# Designing a minibinder for a MerR-type helix-turn-helix protein

The target is an HTH merR-type domain-containing protein from Desulfobacterales, and the sequence shown may be just one domain of it.

Target sequence: MNKQTYSIGDASKKTGVSLKKLRSWESRYIPEPERIVCGERSYRRYTQDQIYLIIKIKEYQDMGFLLPVAVKKANEDISRQEPKAE

Starting binder, 88 residues: MSLEEQVQKAMEEVEKAEAENLREWMKVMQKALEKVSPLAALEAFKYLANQFMKAVDEEYKDDEIKQEYADLVEDLFGKVYDRVKENQ

Co-folded model of the target and the binder:
Amino acid sequence: MNKQTYSIGDASKKTGVSLKKLRSWESRYIPEPERIVCGERSYRRYTQDQIYLIIKIKEYQDMGFLLPVAVKKANEDISRQEPKAE
Amino acid sequence: MSLEEQVQKAMEEVEKAEAENLREWMKVMQKALEKVSPLAALEAFKYLANQFMKAVDEEYKDDEIKQEYADLVEDLFGKVYDRVKENQ
């Protein structure tokens, strides 16, 4: 219970990344979010860590980096900040 | 009002609105779900989301357009789910 999760709409608002981009980035540039089954459908839930990654990717894109490079840089930033950094 | 009665009331409110298009329908769904308890909203959502997406699938053949409406449903789920979690 100690981590808040977010819908894809909330993730889009928090990151400034469109819903379409979030879907296109899934699995290729960002990890697949957890999905909650409800009725006949399932629904994405993003963690705060995933939101942070998406924010960093967008920040590097806004600086002018191409997406693959932005993703690499964003992941490097997160590796430096992880509690179990070696 | 019982959980079942609240679910039925939300379903009836959406049906009575006779929305003229899918975006109006989505707004009516959200308003109806906000008027009932979190658990009733989650239960009613199961039926309303299925009905909505069936209508989307009947209206459109373009998968990208269908996905845009599915994204709206997913956003509505997020709001309903968050209410349930906040009340636990």

The target's site spans helices (I8, G9, D10, L19, K20, R23), strands (I36, C38, R41, Y43, R44, R45) and loops (S7, G39, E40). The binder faces it with helices 3 and 4.

All structures and binding effects here are computed, not observed. Each round substitutes binder residues in the current lead, the best design so far, and is judged against it.

## Round 1: F77H and K85L

Q: Binder F77 rests against target I36, C38 and Y43, while K85 has no lasting contact. With F77H and K85L, is a firmer hold predicted?

A: Yes, a firmer one, and both substitutions carry forward. H77 keeps all three partners with a smaller, more polar ring, and L85 grazes target R45. Neither can take sole credit.

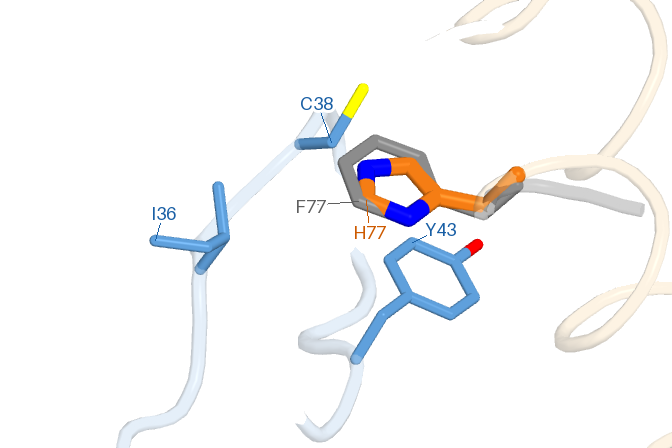
F77H beside target I36, C38 and Y43, with the old side chain gray, the new one orange and target residues blue. Throughout, dashed lines are the polar contacts of just the one model drawn; the description keeps to bonds found in a majority of the models.

## Round 2: A70R and D82S

Q: Binder A70 grazes target R41. D82 forms salt bridges with target K3 and R45, though it lies near the like-charged D10. Do A70R and D82S tighten or loosen predicted binding?

A: They loosen it greatly, leaving no reliable pose. Losing salt bridges and placing one arginine near another could each contribute.

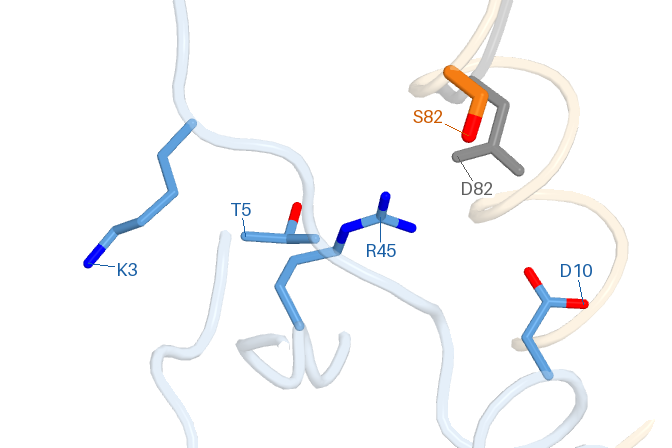
D82S with target K3, T5, D10 and R45.

## Round 3: G78S

Q: Binder G78 lightly touches target S7 and R45. How is G78S expected to fare against the current lead?

A: Far worse, although S78 gains a hydrogen bond to target R45. The helix may approach so closely here that even a small side chain is costly.

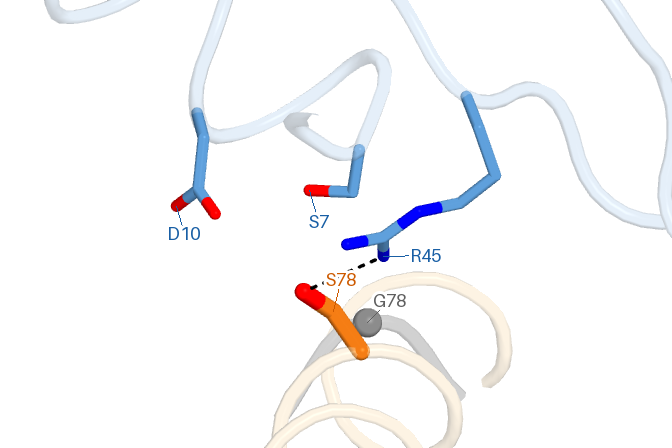
G78S with target S7, D10 and R45.

## Round 4: F45A and Y81R

Q: Binder F45 lies against target C38 and Y43, and Y81 against target I36 and R45. Is F45A with Y81R a predicted upgrade?

A: No, a steep downgrade, with no dependable placement. Two aromatic surfaces disappear, and the new arginine may repel target R45.

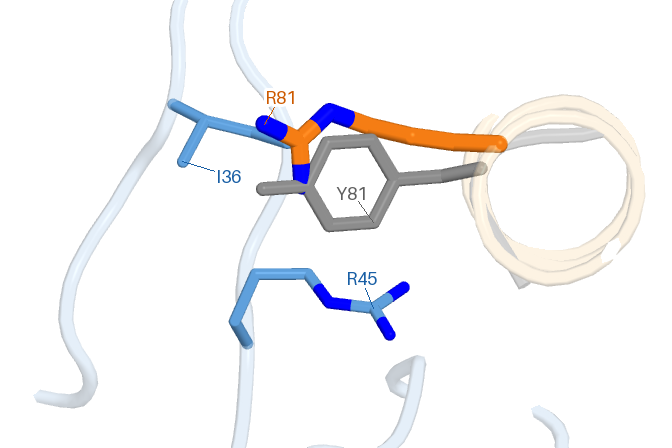
Y81R with target I36 and R45.

## Round 5: F45M and E74K

Q: Besides F45, this round changes binder E74, which contacts target I8 and Y43 and grips R44 by a salt bridge and a hydrogen bond to its backbone. Is the F45M, E74K variant modelled to bind more tightly?

A: No, much less tightly, and its pose is uncertain. Reversing the charge beside target R44 is a plausible cause, though losing the F45 ring may also matter.

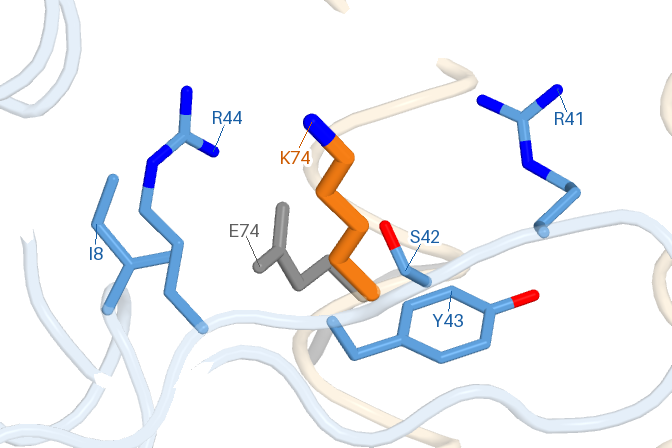
E74K overlaid on the current lead's pose, with target I8, R41, Y43 and R44.

## Round 6: L42R and E74I

Q: Binder L42 leans on target C38, and E74 holds target R44. Do L42R and E74I give the target a stronger predicted partner?

A: No, a far weaker one, without a trustworthy pose. Isoleucine can form neither of glutamate's bonds to target R44, and arginine brings charge to a nonpolar contact.

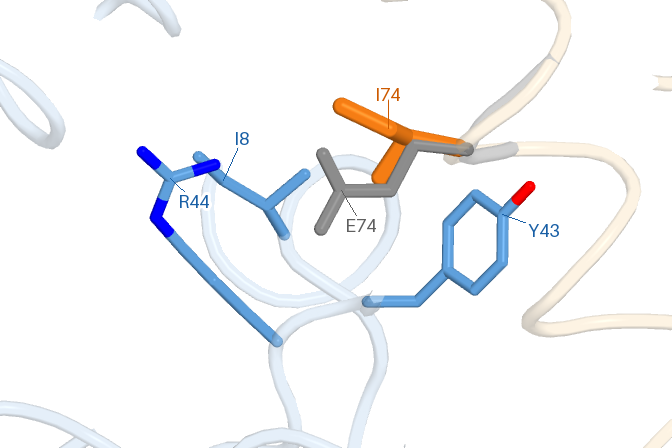
E74I overlaid on the current lead's pose, with target I8, Y43 and R44.

## Round 7: K9A

Q: Binder K9, in helix 1, makes no persistent target contact. With K9A, is a firmer hold predicted?

A: No, it is about as firm as before, so K9 stays. A9 also makes no lasting contact, as expected away from the interface.

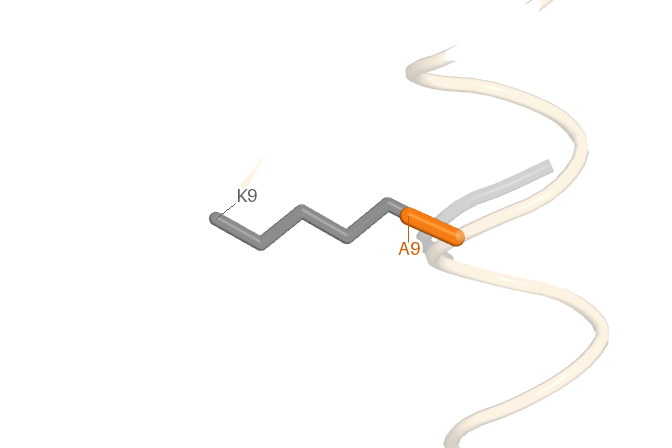
K9A, with no target residue near enough to draw.

## Round 8: E74D and H77F

Q: Binder E74 bonds to target R44, and H77 sits against target I36, C38 and Y43. Do E74D and H77F tighten or loosen computed binding?

A: They loosen it. F77 keeps the same partners, and D74 still meets target I8 and Y43 but loses both bonds to R44. Aspartate, one carbon shorter, probably cannot reach, although the reversal at 77 may contribute.

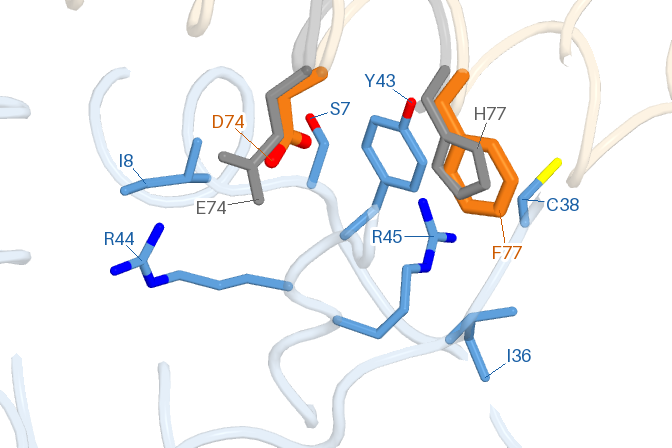
E74D and H77F with target I8, I36, C38, Y43 and R44.

## Round 9: E74P and D82Q

Q: Binder E74 forms a salt bridge with target R44, and D82 with target K3 and R45. How should E74P with D82Q fare in the prediction?

A: Far worse, and the binder sits differently. P74 now meets target I36, Y43 and R45, while Q82 has no stable partner. Both acids are gone, and proline may distort helix 4.

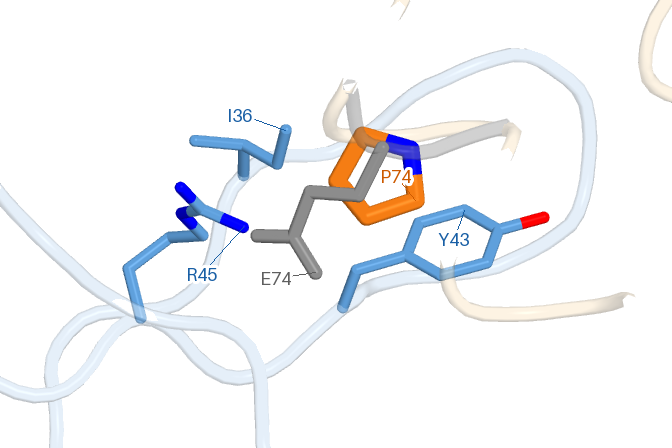
E74P with target I36, Y43 and R45, the earlier binder superimposed on the variant's pose.

## Round 10: Q67E and E74Q

Q: Binder Q67 rests against target R23, and E74 pairs with target R44. Is Q67E with E74Q a predicted upgrade?

A: No, a large downgrade, with no convincing pose. Glutamine has glutamate's length without its charge, which suggests that reach alone is insufficient at 74. The effect of Q67E cannot be separated.

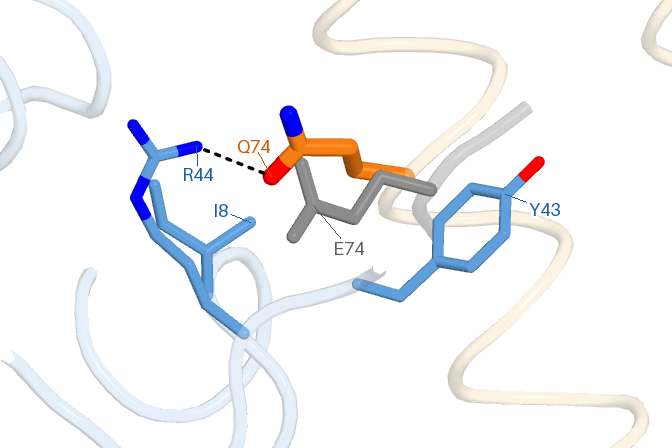
E74Q with target I8, Y43 and R44.

## Round 11: A49L and Y81V

Q: Binder A49 brushes target Y43, and Y81 lies against target I36 and R45. Is the A49L, Y81V variant modelled to bind more tightly?

A: No, far less tightly, and it cannot be placed reliably. Leucine may crowd target Y43, while valine probably covers less surface than the tyrosine ring.

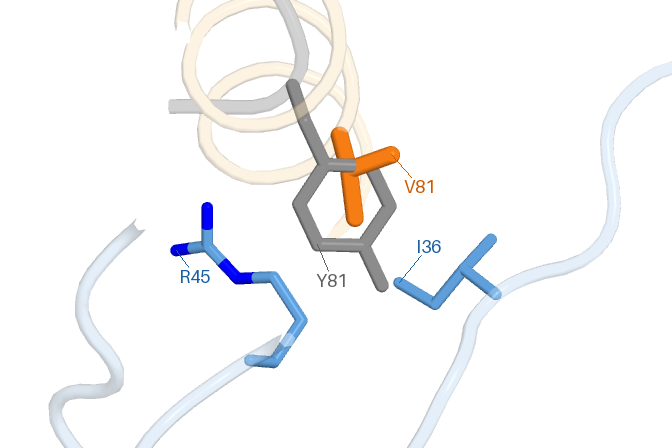
Y81V with target I36 and R45.

## Round 12: L42V and E74D

Q: Binder L42 contacts target C38, and E74 bonds to target R44. Do L42V and E74D make a stronger predicted partner?

A: No, a weaker one. V42 only skims target C38, and D74 again loses both bonds to R44. Either shortening could be responsible.

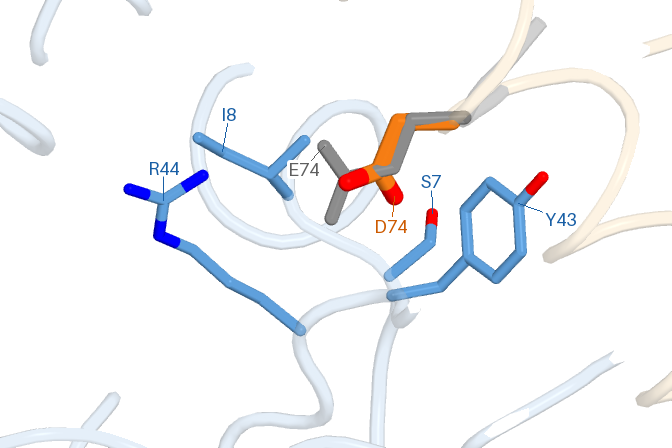
E74D with target S7, I8, Y43 and R44.

## Round 13: L42A and G78A

Q: Binder L42 leans on target C38, and G78 grazes target S7 and R45. With L42A and G78A, is a firmer hold predicted?

A: No, a much weaker one. A42 hardly reaches target C38, and A78 keeps the same faint contacts. Crowding at 78 would fit round 3, but L42A clouds that reading.

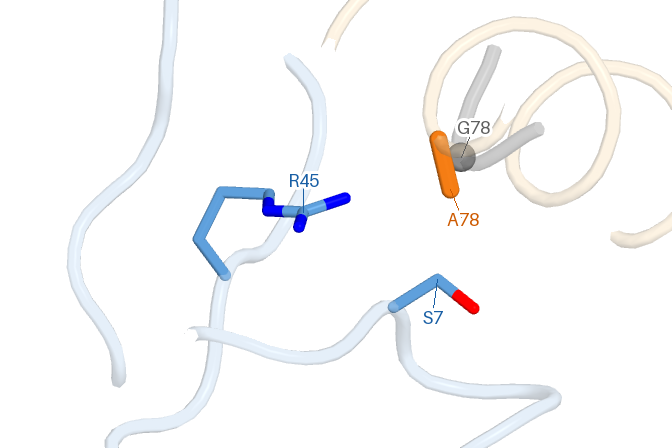
G78A with target S7 and R45.

## Round 14: A49G and N50D

Q: Binder A49 brushes target Y43, and N50 brushes target E40. Do A49G and N50D tighten or loosen predicted binding?

A: They tighten it, and both join the current lead. D50 nestles against target G39 and E40 and hydrogen-bonds to the E40 backbone, despite the like charge. G49 has no lasting contact, and binder L42 leaves target C38. Glycine may let D50 approach the loop, but neither substitution is tested alone.

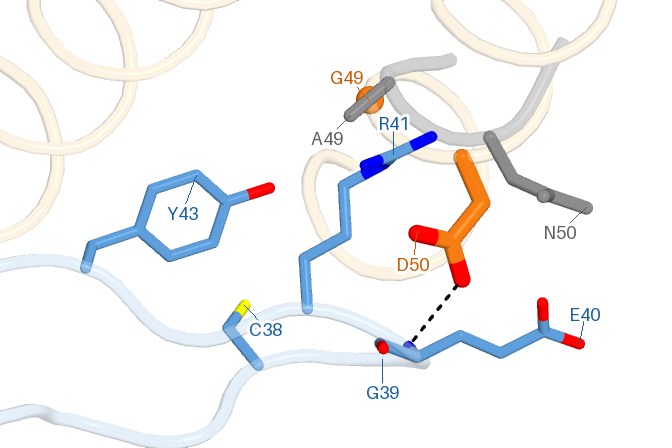
N50D and A49G with target G39, E40 and Y43.

## Round 15: E64D

Q: In the current lead, binder E64 only grazes target K20. How is E64D expected to fare?

A: About on par, so E64 stays. D64 loses the contact, which seems to contribute little.

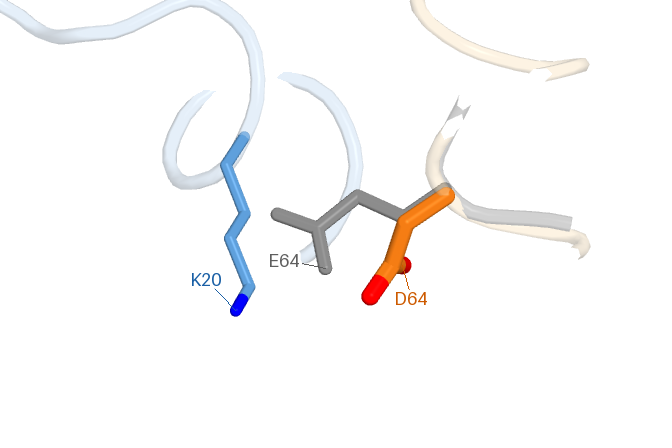
E64D with target K20.

## Round 16: L85E

Q: Binder L85 makes a backbone hydrogen bond with target N2. Is L85E a predicted upgrade?

A: No, a sideways move, and L85 stays. E85 hydrogen-bonds to target T5, including its backbone, and forms a salt bridge with target R45. Meanwhile binder K46 leaves target G39 and binder H77 leaves target I36, so gains and losses may cancel.

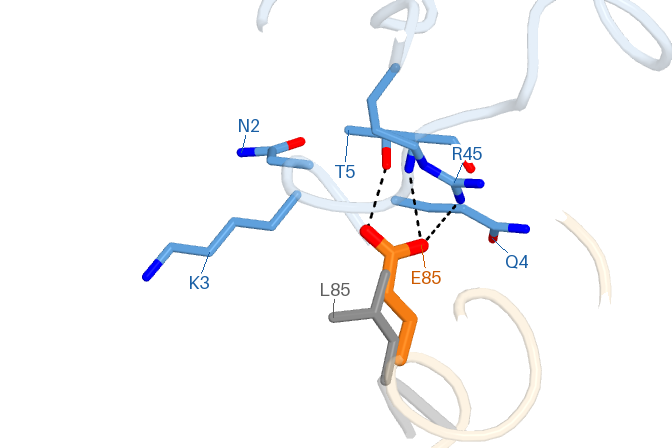
L85E with target N2, T5 and R45.

## Round 17: F45V and H77L

Q: Binder F45 and H77 both contact target C38 and Y43, and H77 also meets target I36. Is the F45V, H77L variant modelled to bind more tightly?

A: No, far less tightly, with no credible pose. Branched side chains may fit this strand surface less well than flat rings, though the two effects are inseparable.

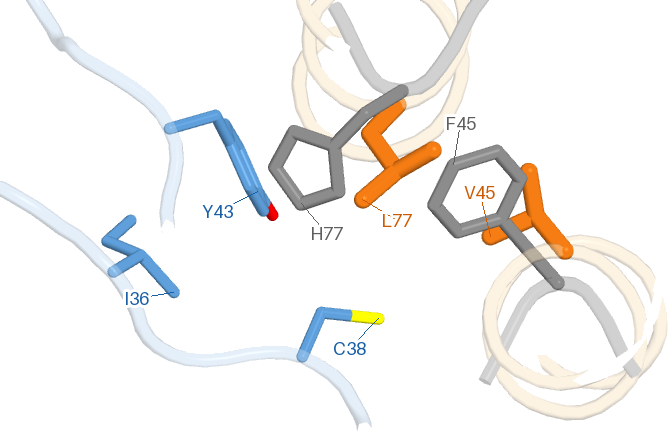
H77L and F45V with target I36, C38 and Y43.

## Round 18: E74D

Q: Binder E74 still contacts target I8 and Y43 and bonds to R44. Does E74D alone make a stronger predicted partner?

A: No, a far weaker one. D74 retains target I8 and Y43 but loses the salt bridge and the hydrogen bond to R44. With nothing else substituted, this is the clearest sign that length matters even when charge is kept.

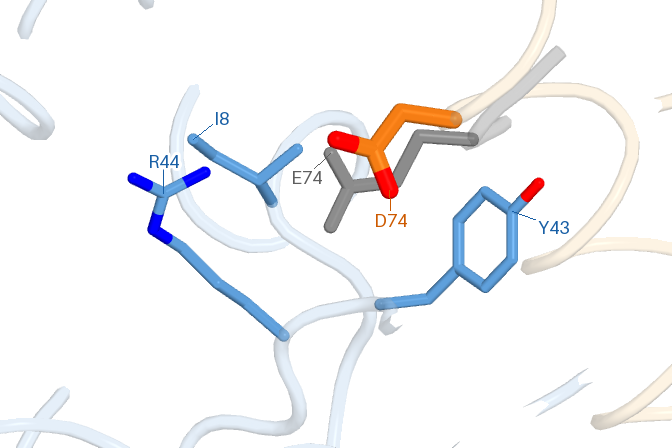
E74D with target I8, Y43 and R44.

## Round 19: D75I

Q: Binder D75 sits near the like-charged target D10. With D75I, is a firmer hold predicted?

A: Yes, and it becomes the current lead. I75 settles against target L19, and binder E74 gains close contact with target R44, though binder F45 leaves target C38 and binder K46 leaves target G39. Trading repulsion for a hydrophobic contact probably outweighs those losses.

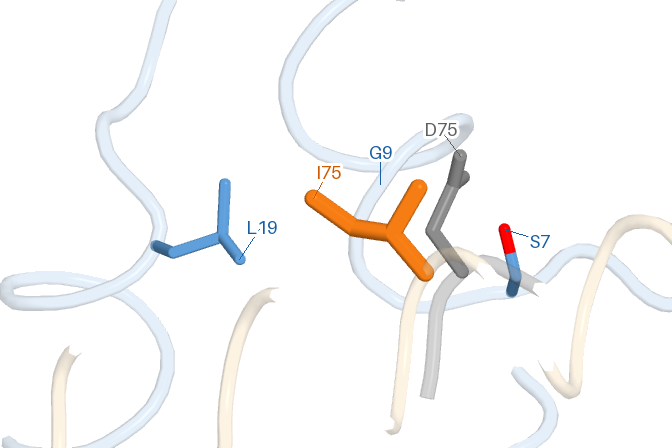
D75I with target S7, G9 and L19.

## The resulting design

The best design overall carries A49G, N50D, D75I, F77H and K85L. Its predicted binding is far better than the starting binder's, and its interface is modelled with confidence.

Final sequence: MSLEEQVQKAMEEVEKAEAENLREWMKVMQKALEKVSPLAALEAFKYLGDQFMKAVDEEYKDDEIKQEYADLVEILHGKVYDRVLENQ

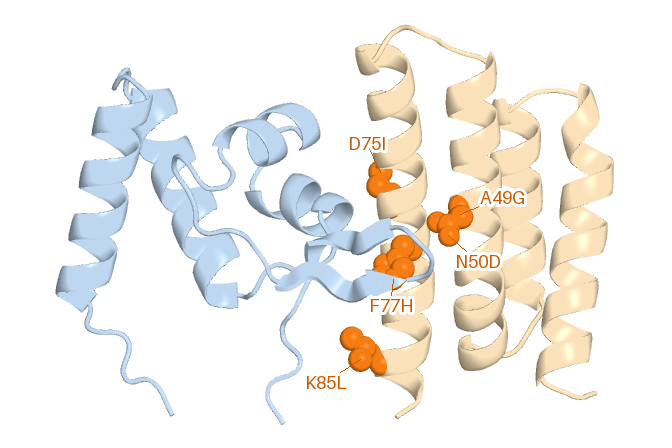
The final complex, with the target pale blue, the binder pale orange and side chains that differ from the start as orange spheres.

## What this target wants from a binder

The predictions favor glutamate at binder position 74, with the length and charge to engage target R44 at both side chain and backbone. Every variant replacing it does worse. Binder D71 and D82 add salt bridges to target R23 and R45, although D71 is never varied and D82 never alone.

They also favor rings at binder 45, 77 and 81, covering target I36, C38, Y43 and R45, with the caveat that these are only tested in paired substitutions. Hydrophobic isoleucine suits position 75, beside target L19, and glycine suits 78. At the target's G39–E40 loop, the favored pairing is binder G49 with D50. Positions 9, 64 and 85 tolerate the single substitutions tried.

The predictions argue against shortening, neutralizing or reversing the acid at 74, adding a side chain at 78, stripping away the rings, or keeping an acid at 75 near target D10. A new hydrogen bond or salt bridge does not by itself ensure better predicted binding.